Shaping a minibinder for a phage XkdN-like protein

The target is a phage XkdN-like protein, or possibly one domain of it. The site spans several helices and neighboring loops, with hydrophobic patches flanked by polar and charged side chains.

Target sequence: MNMVDRLLKADVVNKLAERPEKKVKMERLSKLFGFDFIITLRAIDPERYADIQKMAVDFTNGSADNIDIYQMQTQTLLAGIADPDLKNKDLLEKFGAVLPGDIIRKLFLAGEIADLTAQITELNGYTTQEKADKAVKN

Starting binder sequence: SEAELQAFLNQFQGKFANLQRLEAKIAKTKDPGERRRLIREYQRRLRELNRSHRDFVRKMRREERERRRQ

Modelled complex:
């Protein structure tokens, strides 16, 4: 029995559609709103994540000397937050958001954005074991 | 090569995740002296990441020129 035969027999398609998820309680927003404000993070579709990575490593016009951290954060959160739906039209209107990513900076503090971005990146399998930044460099 | 591209992407994403963790730590640090030290470290890492990005772009452009020559 070969691997192709095994894939054809198994319920592979349904199981692969189950991307990793993680729930995160936002402490500041929970206190502010008076209810548990919980965000669902989900691993980003591989093709969409490749597009985000390409955008960050764009060498179009030869002016891509510096990585656009703001753009990477924005695209990562838009793609990796499964709930709430940050593309909801009524929500965008309520926050006065003009661009799809505008609500992110209106809702979250910079530290919260960085923390969520790191967690989504790690959820997609880009985890590292380096803790060198806390011990070795001192 | 394909291995070199894979290694760059893995390294880039790992460094980006570490940079995001450092940014989150800075936001939670109240002591002014410690926060300033962490910001200097963030800037150092960002410069390194930008340099790695530029080096990769230069490499990709050289390989593209070579492919055009066939």
């Amino acid at each position: 029995m070969n691997m192709v035969d095994r894939l054809l027999k198994a319920d592979v398609v349904n199981k692969l559609a189950e991307r990793p998820e993680k729930k995160v309680k936002m402490e500041r927003l929970s206190k502010l709103f008076g209810f548990d404000f919980i965000i669902t993070l989900r691993a980003i579709d591989p093709e969409r994540y490749a597009d985000i990575q390409k955008m960050a490593v764009d060498f179009t016009n030869g002016s891509a000397d510096n990585i656009d951290i703001y753009q990477m954060q924005t695209q990562t959160l838009l793609a990796g937050i499964a709930d709430p739906d940050l593309k909801n039209k009524d929500l965008l209107e309520k926050f006065g958001a003009v661009l799809p990513g505008d609500i992110i900076r209106k809702l979250f503090l910079a530290g919260e954005i960085a923390d969520l971005t790191a967690q989504i990146t790690e959820l997609n399998g880009y985890t590292t074991q380096e803790k060198a930044d806390k011990a070795v460099k001192n | 090569s394909e291995a070199e591209l894979q290694a760059f992407l893995n390294q880039f994403q790992g460094k980006f995740a570490n940079l995001q963790r450092l940014e989150a730590k800075i936001a939670k640090t109240k002591d002014p002296g410690e926060r300033r030290r962490l910001i200097r470290e963030y800037q150092r890492r960002l410069r390194e990441l930008n340099r790695s990005h530029r080096d990769f772009v230069r490499k990709m452009r050289r390989e593209e020129r070579e492919r055009r020559r066939q």

The binder is a 70-residue minibinder that meets the site with two helices. Every substitution is in the binder, and each variant is compared with the best design so far. All structures and binding effects here are computed, not measured, so they may be mistaken.

1. Q: What's the predicted binding verdict on F16Y/R45K? A: Unfavorable, with much weaker binding expected. In the binder's first helix, Phe16 rests against the target's Ile69, Met72 and Thr117, while Arg45 in the second only grazes target Asp133. The variant has no reliable modelled placement. A tyrosine hydroxyl may suit that greasy patch poorly, but the two substitutions can't be separated.

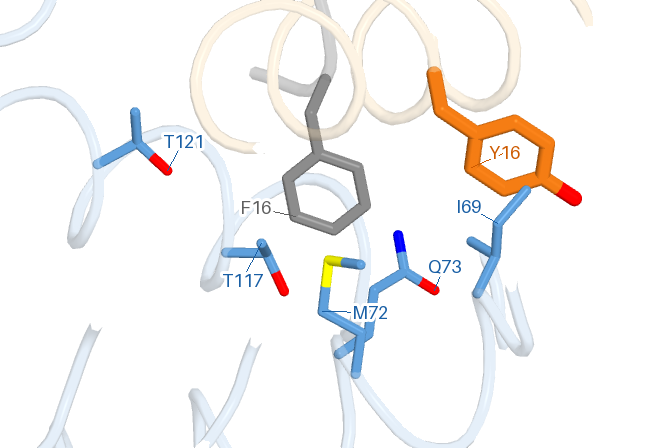
F16Y beside target Ile69, Met72 and Thr117, with the old side chain gray, the new one orange and target residues blue. Here and below, any dashes link polar atoms that lie close in one sampled model; the discussion ignores those that don't recur across predictions.

2. Q: Would the E23L variant be expected to bind less well than the starting design? A: No, about as well. Leucine gives up Glu23's hydrogen bond to target Gln73 but still touches Ala114. Elsewhere, binder Asn18 gains contacts with target Thr128 and Gln129, and binder Arg21 forms a salt bridge with target Asp115, perhaps offsetting the loss. Glu23 stays.

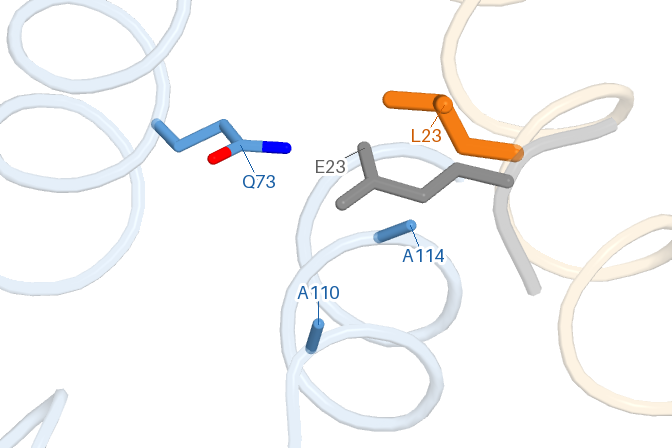
E23L with target Gln73, Ala110 and Ala114.

3. Q: Is R45N/N50T worth pursuing for binding? A: No, it is predicted to bind far worse. Binder Asn50 hydrogen-bonds to the target's Asn66 and the backbone of Ile67, whereas Arg45 is peripheral. Shorter, branched threonine might not reach those loop partners, though with two changes and no dependable pose, that remains a guess.

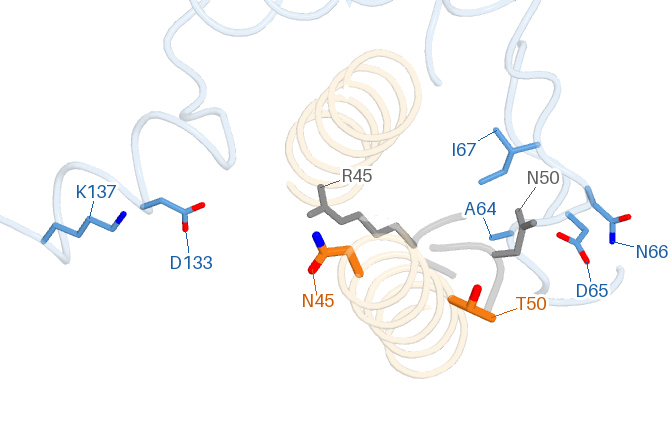
R45N/N50T with target Asn66, Ile67 and Asp133.

4. Q: What's the predicted binding outcome of N18Q/R61K? A: A large reduction. Binder Asn18 only brushes target Glu130, and Arg61 skims the target's Phe59 and Gly62. Both substitutions are chemically mild, yet the complex can't be modelled with confidence. Such faint contacts don't explain the drop.

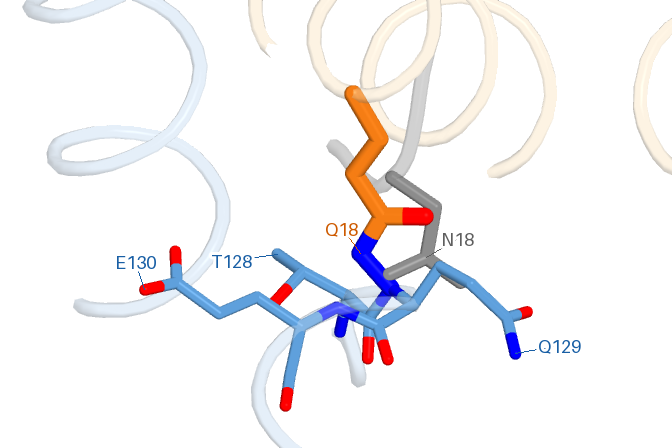
N18Q with target Thr128, Gln129 and Glu130.

5. Q: What's the computed verdict on H53I? A: Unfavorable, with far weaker binding predicted. His53, in the binder's second helix, nestles against the target's Val57, Ala64 and Ile67 and hydrogen-bonds to the Ala64 backbone. No convincing pose emerges with isoleucine. It lacks both a flat ring and a hydrogen-bonding side chain, which suggests that hydrophobicity alone isn't enough beside this loop.

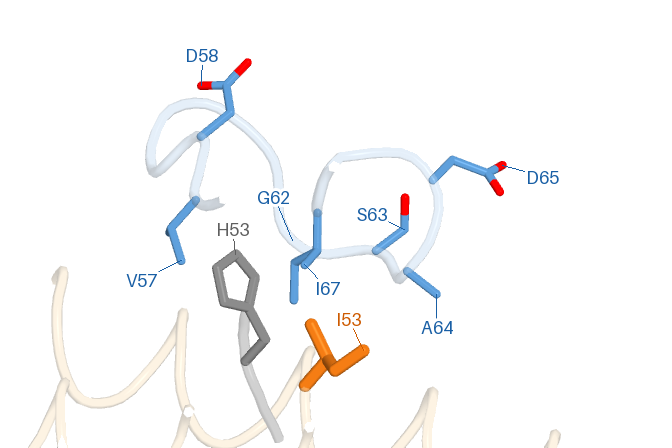
H53I with target Val57, Ala64 and Ile67.

6. Q: Would R61Y be expected to bind less well than the best design so far? A: Yes, much less well. Binder Arg61 lies at the fringe, near the target's Phe59 and Gly62. An aromatic ring might seem a natural partner for phenylalanine, but the variant finds no trustworthy placement, and arginine's slight contacts don't reveal why.

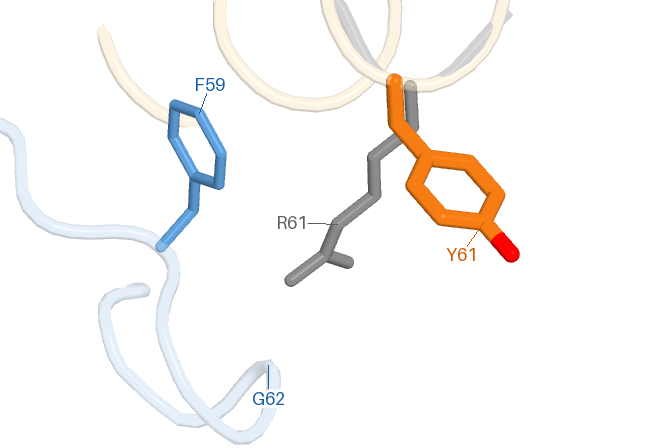
R61Y laid onto the earlier design's pose, with target Phe59 and Gly62.

7. Q: Does E23H look worth pursuing for binding? A: No, it is predicted to bind worse, and its pose is uncertain. The substitution removes the glutamate that hydrogen-bonds to target Gln73 and touches Ala114. Leucine is tolerated here without that bond, so histidine's rigid, polar ring may simply fit less comfortably.

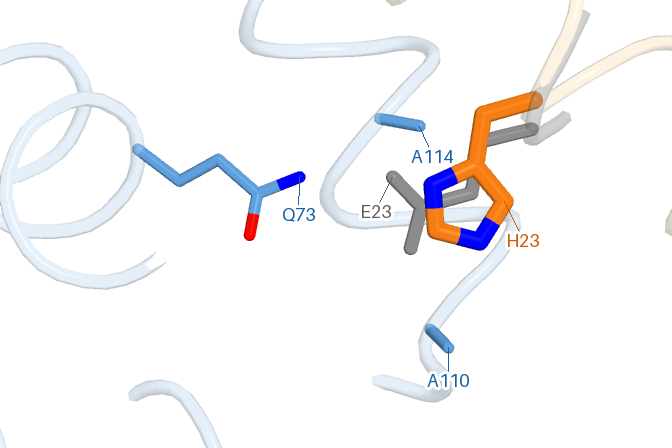
E23H with target Gln73, Ala110 and Ala114.

8. Q: What's the modelled binding outcome of A17L? A: A large predicted improvement. Ala17, in the binder's first helix, reaches only target Thr121. Leucine keeps that contact and adds Ala118, Glu122, Thr127 and Thr128, apparently filling a hollow between a target helix and the following loop. Even polar residues offer carbon surfaces for a leucine to lean on. A17L becomes the best design so far.

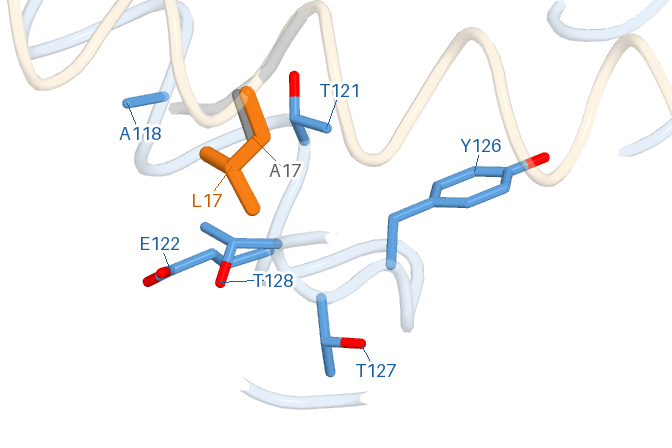
A17L with target Ala118, Thr121, Glu122, Thr127 and Thr128.

9. Q: What's the predicted binding verdict on L17K? A: Unfavorable, with much weaker binding expected. Lysine could in principle pair with target Glu122, but no credible pose results. The likely problem is placing a charge in the hollow that leucine fills beside target Ala118 and Thr121, where shedding water would be costly. Leu17 stays.

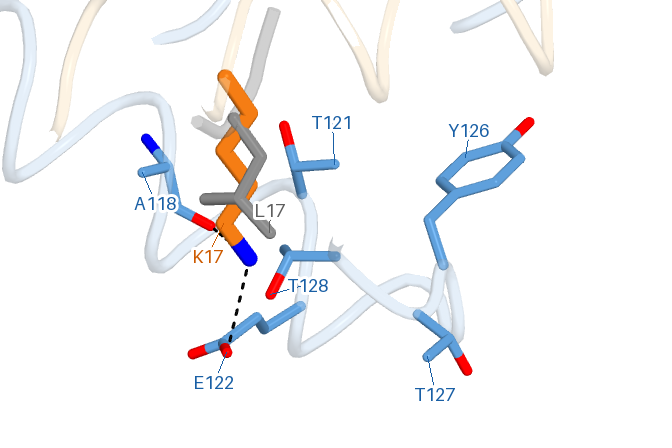
L17K with target Ala118, Thr121, Glu122, Thr127 and Thr128.

10. Q: Would N18D be expected to bind less well than the best design so far? A: No, about as well. Binder Asn18 hardly reaches target Thr128, whereas aspartate settles against Thr128 and Gln129 and hydrogen-bonds to the Gln129 backbone. Contacts at this edge may merely replace interactions with water. The substitution is not kept.

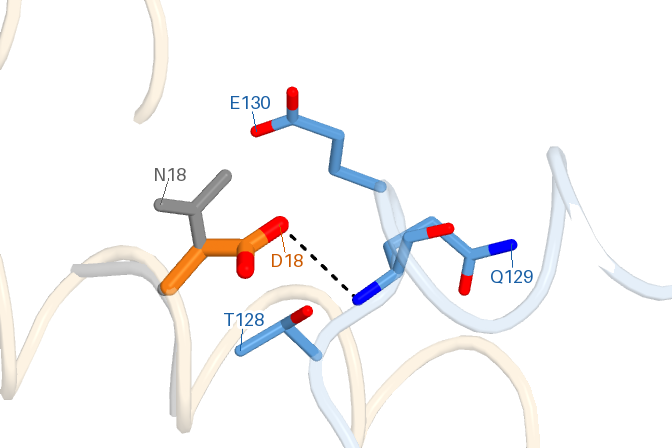
N18D with target Thr128, Gln129 and Glu130.

11. Q: Is F12Y/A24R worth pursuing for binding? A: No, the prediction is far worse binding, with no well-defined pose. Binder Phe12 lies on the target's hydrophobic Ile67 and Met72, and Ala24 sits against target Ala114 and Asp115. A buried hydroxyl or a crowded arginine could be responsible, but this pair can't tell us which.

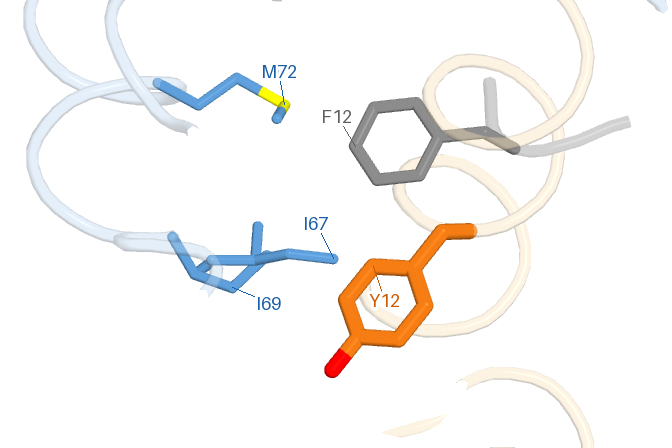
F12Y with target Ile67, Ile69 and Met72.

12. Q: What's the predicted binding outcome of N18D/A24V? A: No meaningful shift. Valine keeps alanine's contacts with target Ala114 and Asp115. Asp18 again bonds to the target's Gln129 backbone but sits near the like-charged Glu130. Binder Gly14 and Lys15 also engage Gln129, and Arg21 pairs with target Asp115, while binder Leu9 loses target Gln53. These changes seem to balance, and neither substitution is retained.

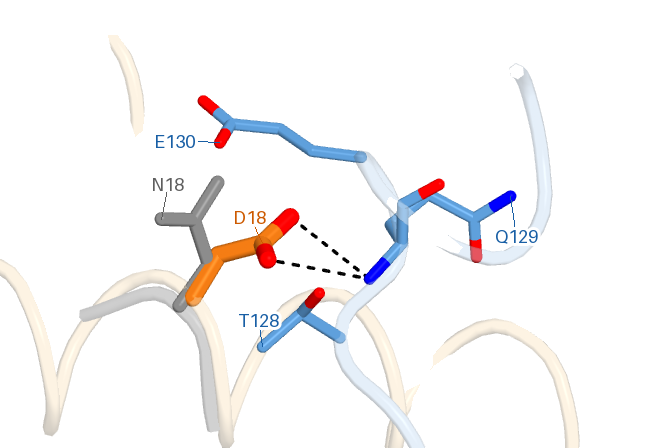
N18D with target Thr128, Gln129 and Glu130.

13. Q: What's the computed verdict on A24K/A27S? A: Unfavorable, with weaker binding predicted. Binder Lys24 forms a salt bridge with target Asp115 but loses alanine's contact with Ala114. Ser27, like the alanine it replaces, only skims target Gly111. An exposed salt bridge may be a poor trade for close packing, although serine's lower helix propensity could also contribute.

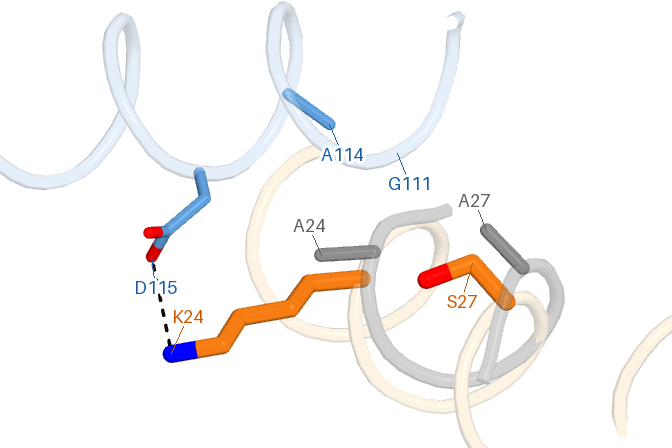
A24K/A27S with target Gly111, Ala114 and Asp115.

14. Q: Would R61K alone be expected to bind less well than the best design so far? A: No, about as well. Binder Arg61 now has no consistent partner, and lysine keeps its charge while just grazing the target's Asn61. Binder Asn18 also moves against target Thr128. This tolerance hints that N18Q, or the combination, caused variant 4's drop, though that design lacked Leu17. The best design so far is unchanged.

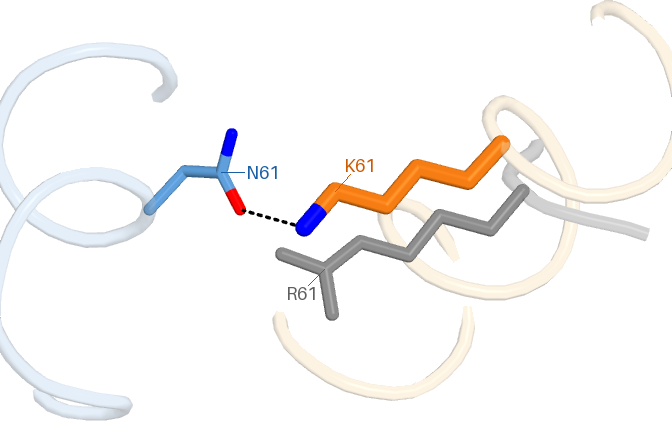
R61K with target Asn61.

15. Q: Is Q13M/R61K worth pursuing for binding? A: Yes, it is predicted to bind better. Binder Gln13 touches the target's Gln53 and Tyr126; methionine keeps both and adds Tyr49 and Met72. Lys61 only brushes target Phe59, which binder Val57 now contacts. Since R61K alone changes little, the gain probably comes from flexible, nonpolar methionine fitting among aromatic and sulfur-containing neighbors. Both substitutions join Leu17 in the best design so far.

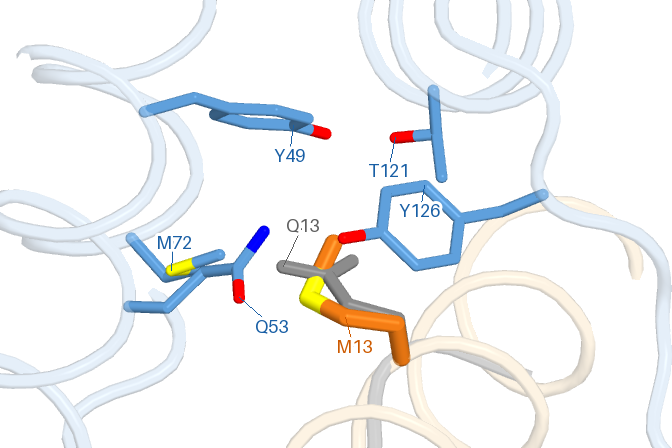
Q13M with target Tyr49, Gln53, Met72 and Tyr126.

16. Q: What's the modelled binding outcome of Q6L? A: A large predicted reduction. Gln6, early in the binder's first helix, makes only glancing contact with target Lys54. The leucine variant can't be positioned reliably. A polar side chain may suit this charged edge better, but so slight a contact doesn't account for the size of the effect.

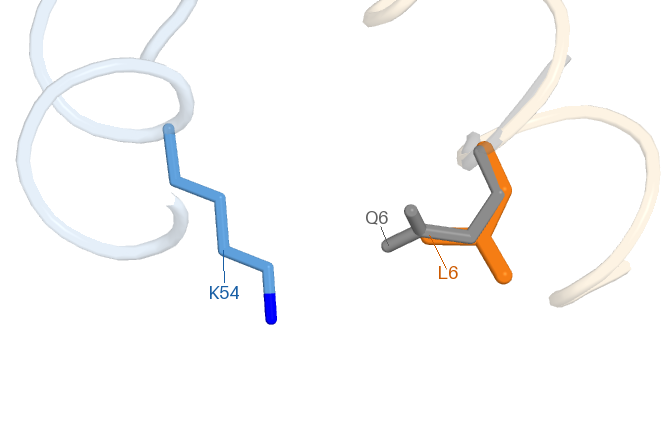
Q6L laid onto the earlier design's pose, with target Lys54.

17. Q: What's the predicted binding verdict on G14H/K15R? A: Unfavorable, with much weaker binding expected. Binder Gly14 lies lightly along the target loop from Thr127 to Gln129. Histidine instead meets Tyr126, and binder Leu17 loses target Thr128. Neither lysine nor arginine at position 15 holds a lasting contact. The fit against the loop may be disturbed, but neither substitution can be singled out.

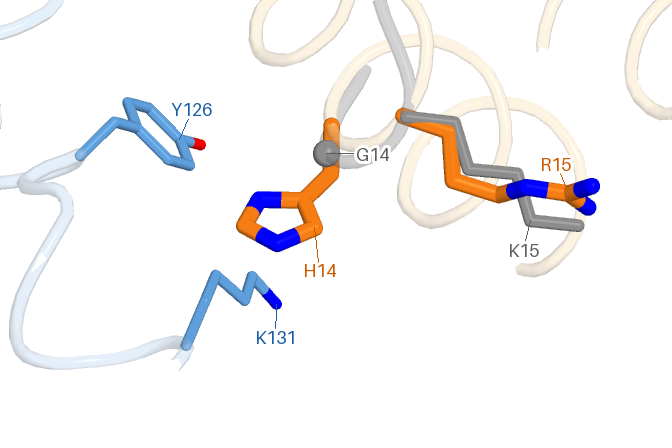
G14H/K15R with target Tyr126 and Lys131, the old binder laid onto the new pose.

18. Q: Would G14H/E23L be expected to bind less well than the best design so far? A: No, about as well. His14 rests on the target's Tyr126 and Thr127 and hydrogen-bonds to the Thr127 backbone. Leu23 again keeps target Ala114 but forfeits the Gln73 bond. Binder Leu17 gains target Tyr126, while binder Leu9 loses target Val57. Histidine can therefore be accommodated at position 14, but the pair is not kept.

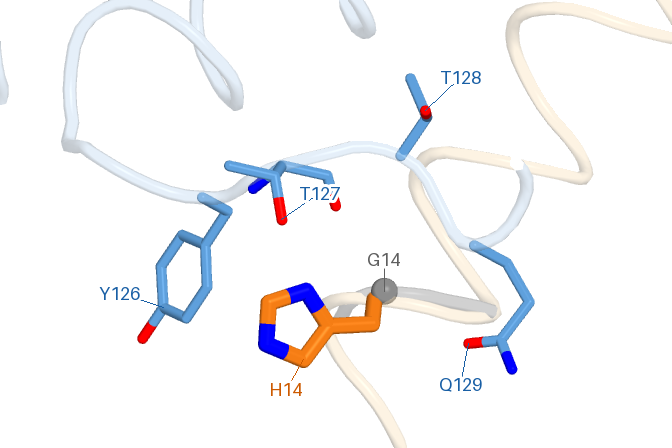
G14H with target Tyr126, Thr127, Thr128 and Gln129.

19. Q: Does N10H/G14H look worth pursuing for binding? A: No, it is predicted to bind far worse. Binder Asn10 just reaches target Tyr126, and Gly14, one helical turn away, borders the same loop. No dependable pose is found. Since His14 is tolerated in variant 18, His10 or crowding between the two rings is the more plausible cause.

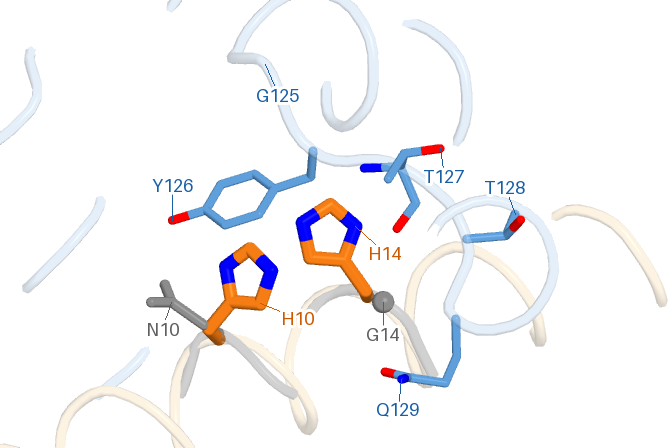
N10H/G14H laid onto the earlier design's pose, with the target loop from Gly125 to Gln129.

The best design overall carries Q13M/A17L/R61K. It has a confidently modelled interface and is predicted to bind far better than the starting design.

Final binder sequence: SEAELQAFLNQFMGKFLNLQRLEAKIAKTKDPGERRRLIREYQRRLRELNRSHRDFVRKMKREERERRRQ

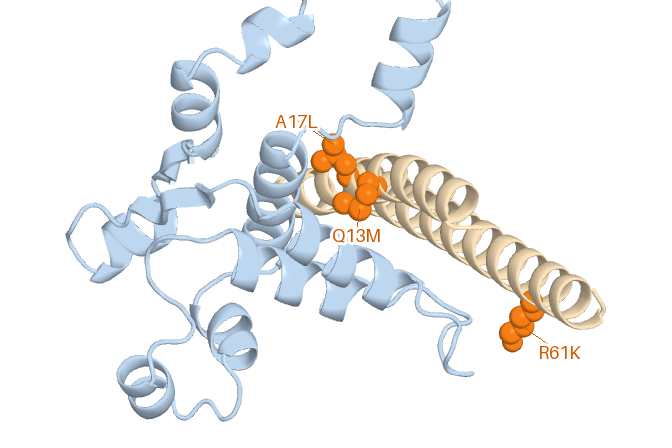
The whole final complex, with the target pale blue, the binder pale orange and the side chains that differ from the start as orange spheres.

So what does this target want? The predictions favor a hydrophobic stripe along the binder's first helix. Phe12 and Phe16 cover the target patch around Ile67, Ile69 and Met72, and methionine at position 13 reaches between target Tyr49 and Tyr126. Leucine at position 17, against target Ala118 and Thr121, gives the largest predicted gain. Alongside the stripe, binder Gln20 and Glu23 hydrogen-bond to target Gln73, though Glu23's bond appears dispensable, and binder Arg21 pairs with target Glu122. Position 24 seems best kept small and nonpolar.

On the second helix, the predictions favor keeping Asn50 and His53, whose polar side chains bond to the target's loop backbone from Ala64 to Ile67. Binder Leu46 and Leu49 cover target Ile69 and Ile67, while binder Phe56, Val57 and Met60 gather around target Phe59.

The predictions argue against lysine at binder position 17, isoleucine at 53, histidine at 23, leucine at 6 and tyrosine at 61. Tyrosine at 12 or 16, threonine at 50 and long, positively charged side chains at 24 are also suspect, though each was tried only alongside another substitution. Overall, the modelled gains come from fitting nonpolar side chains into the existing interface, while extra polar contacts at its rim bring no clear benefit.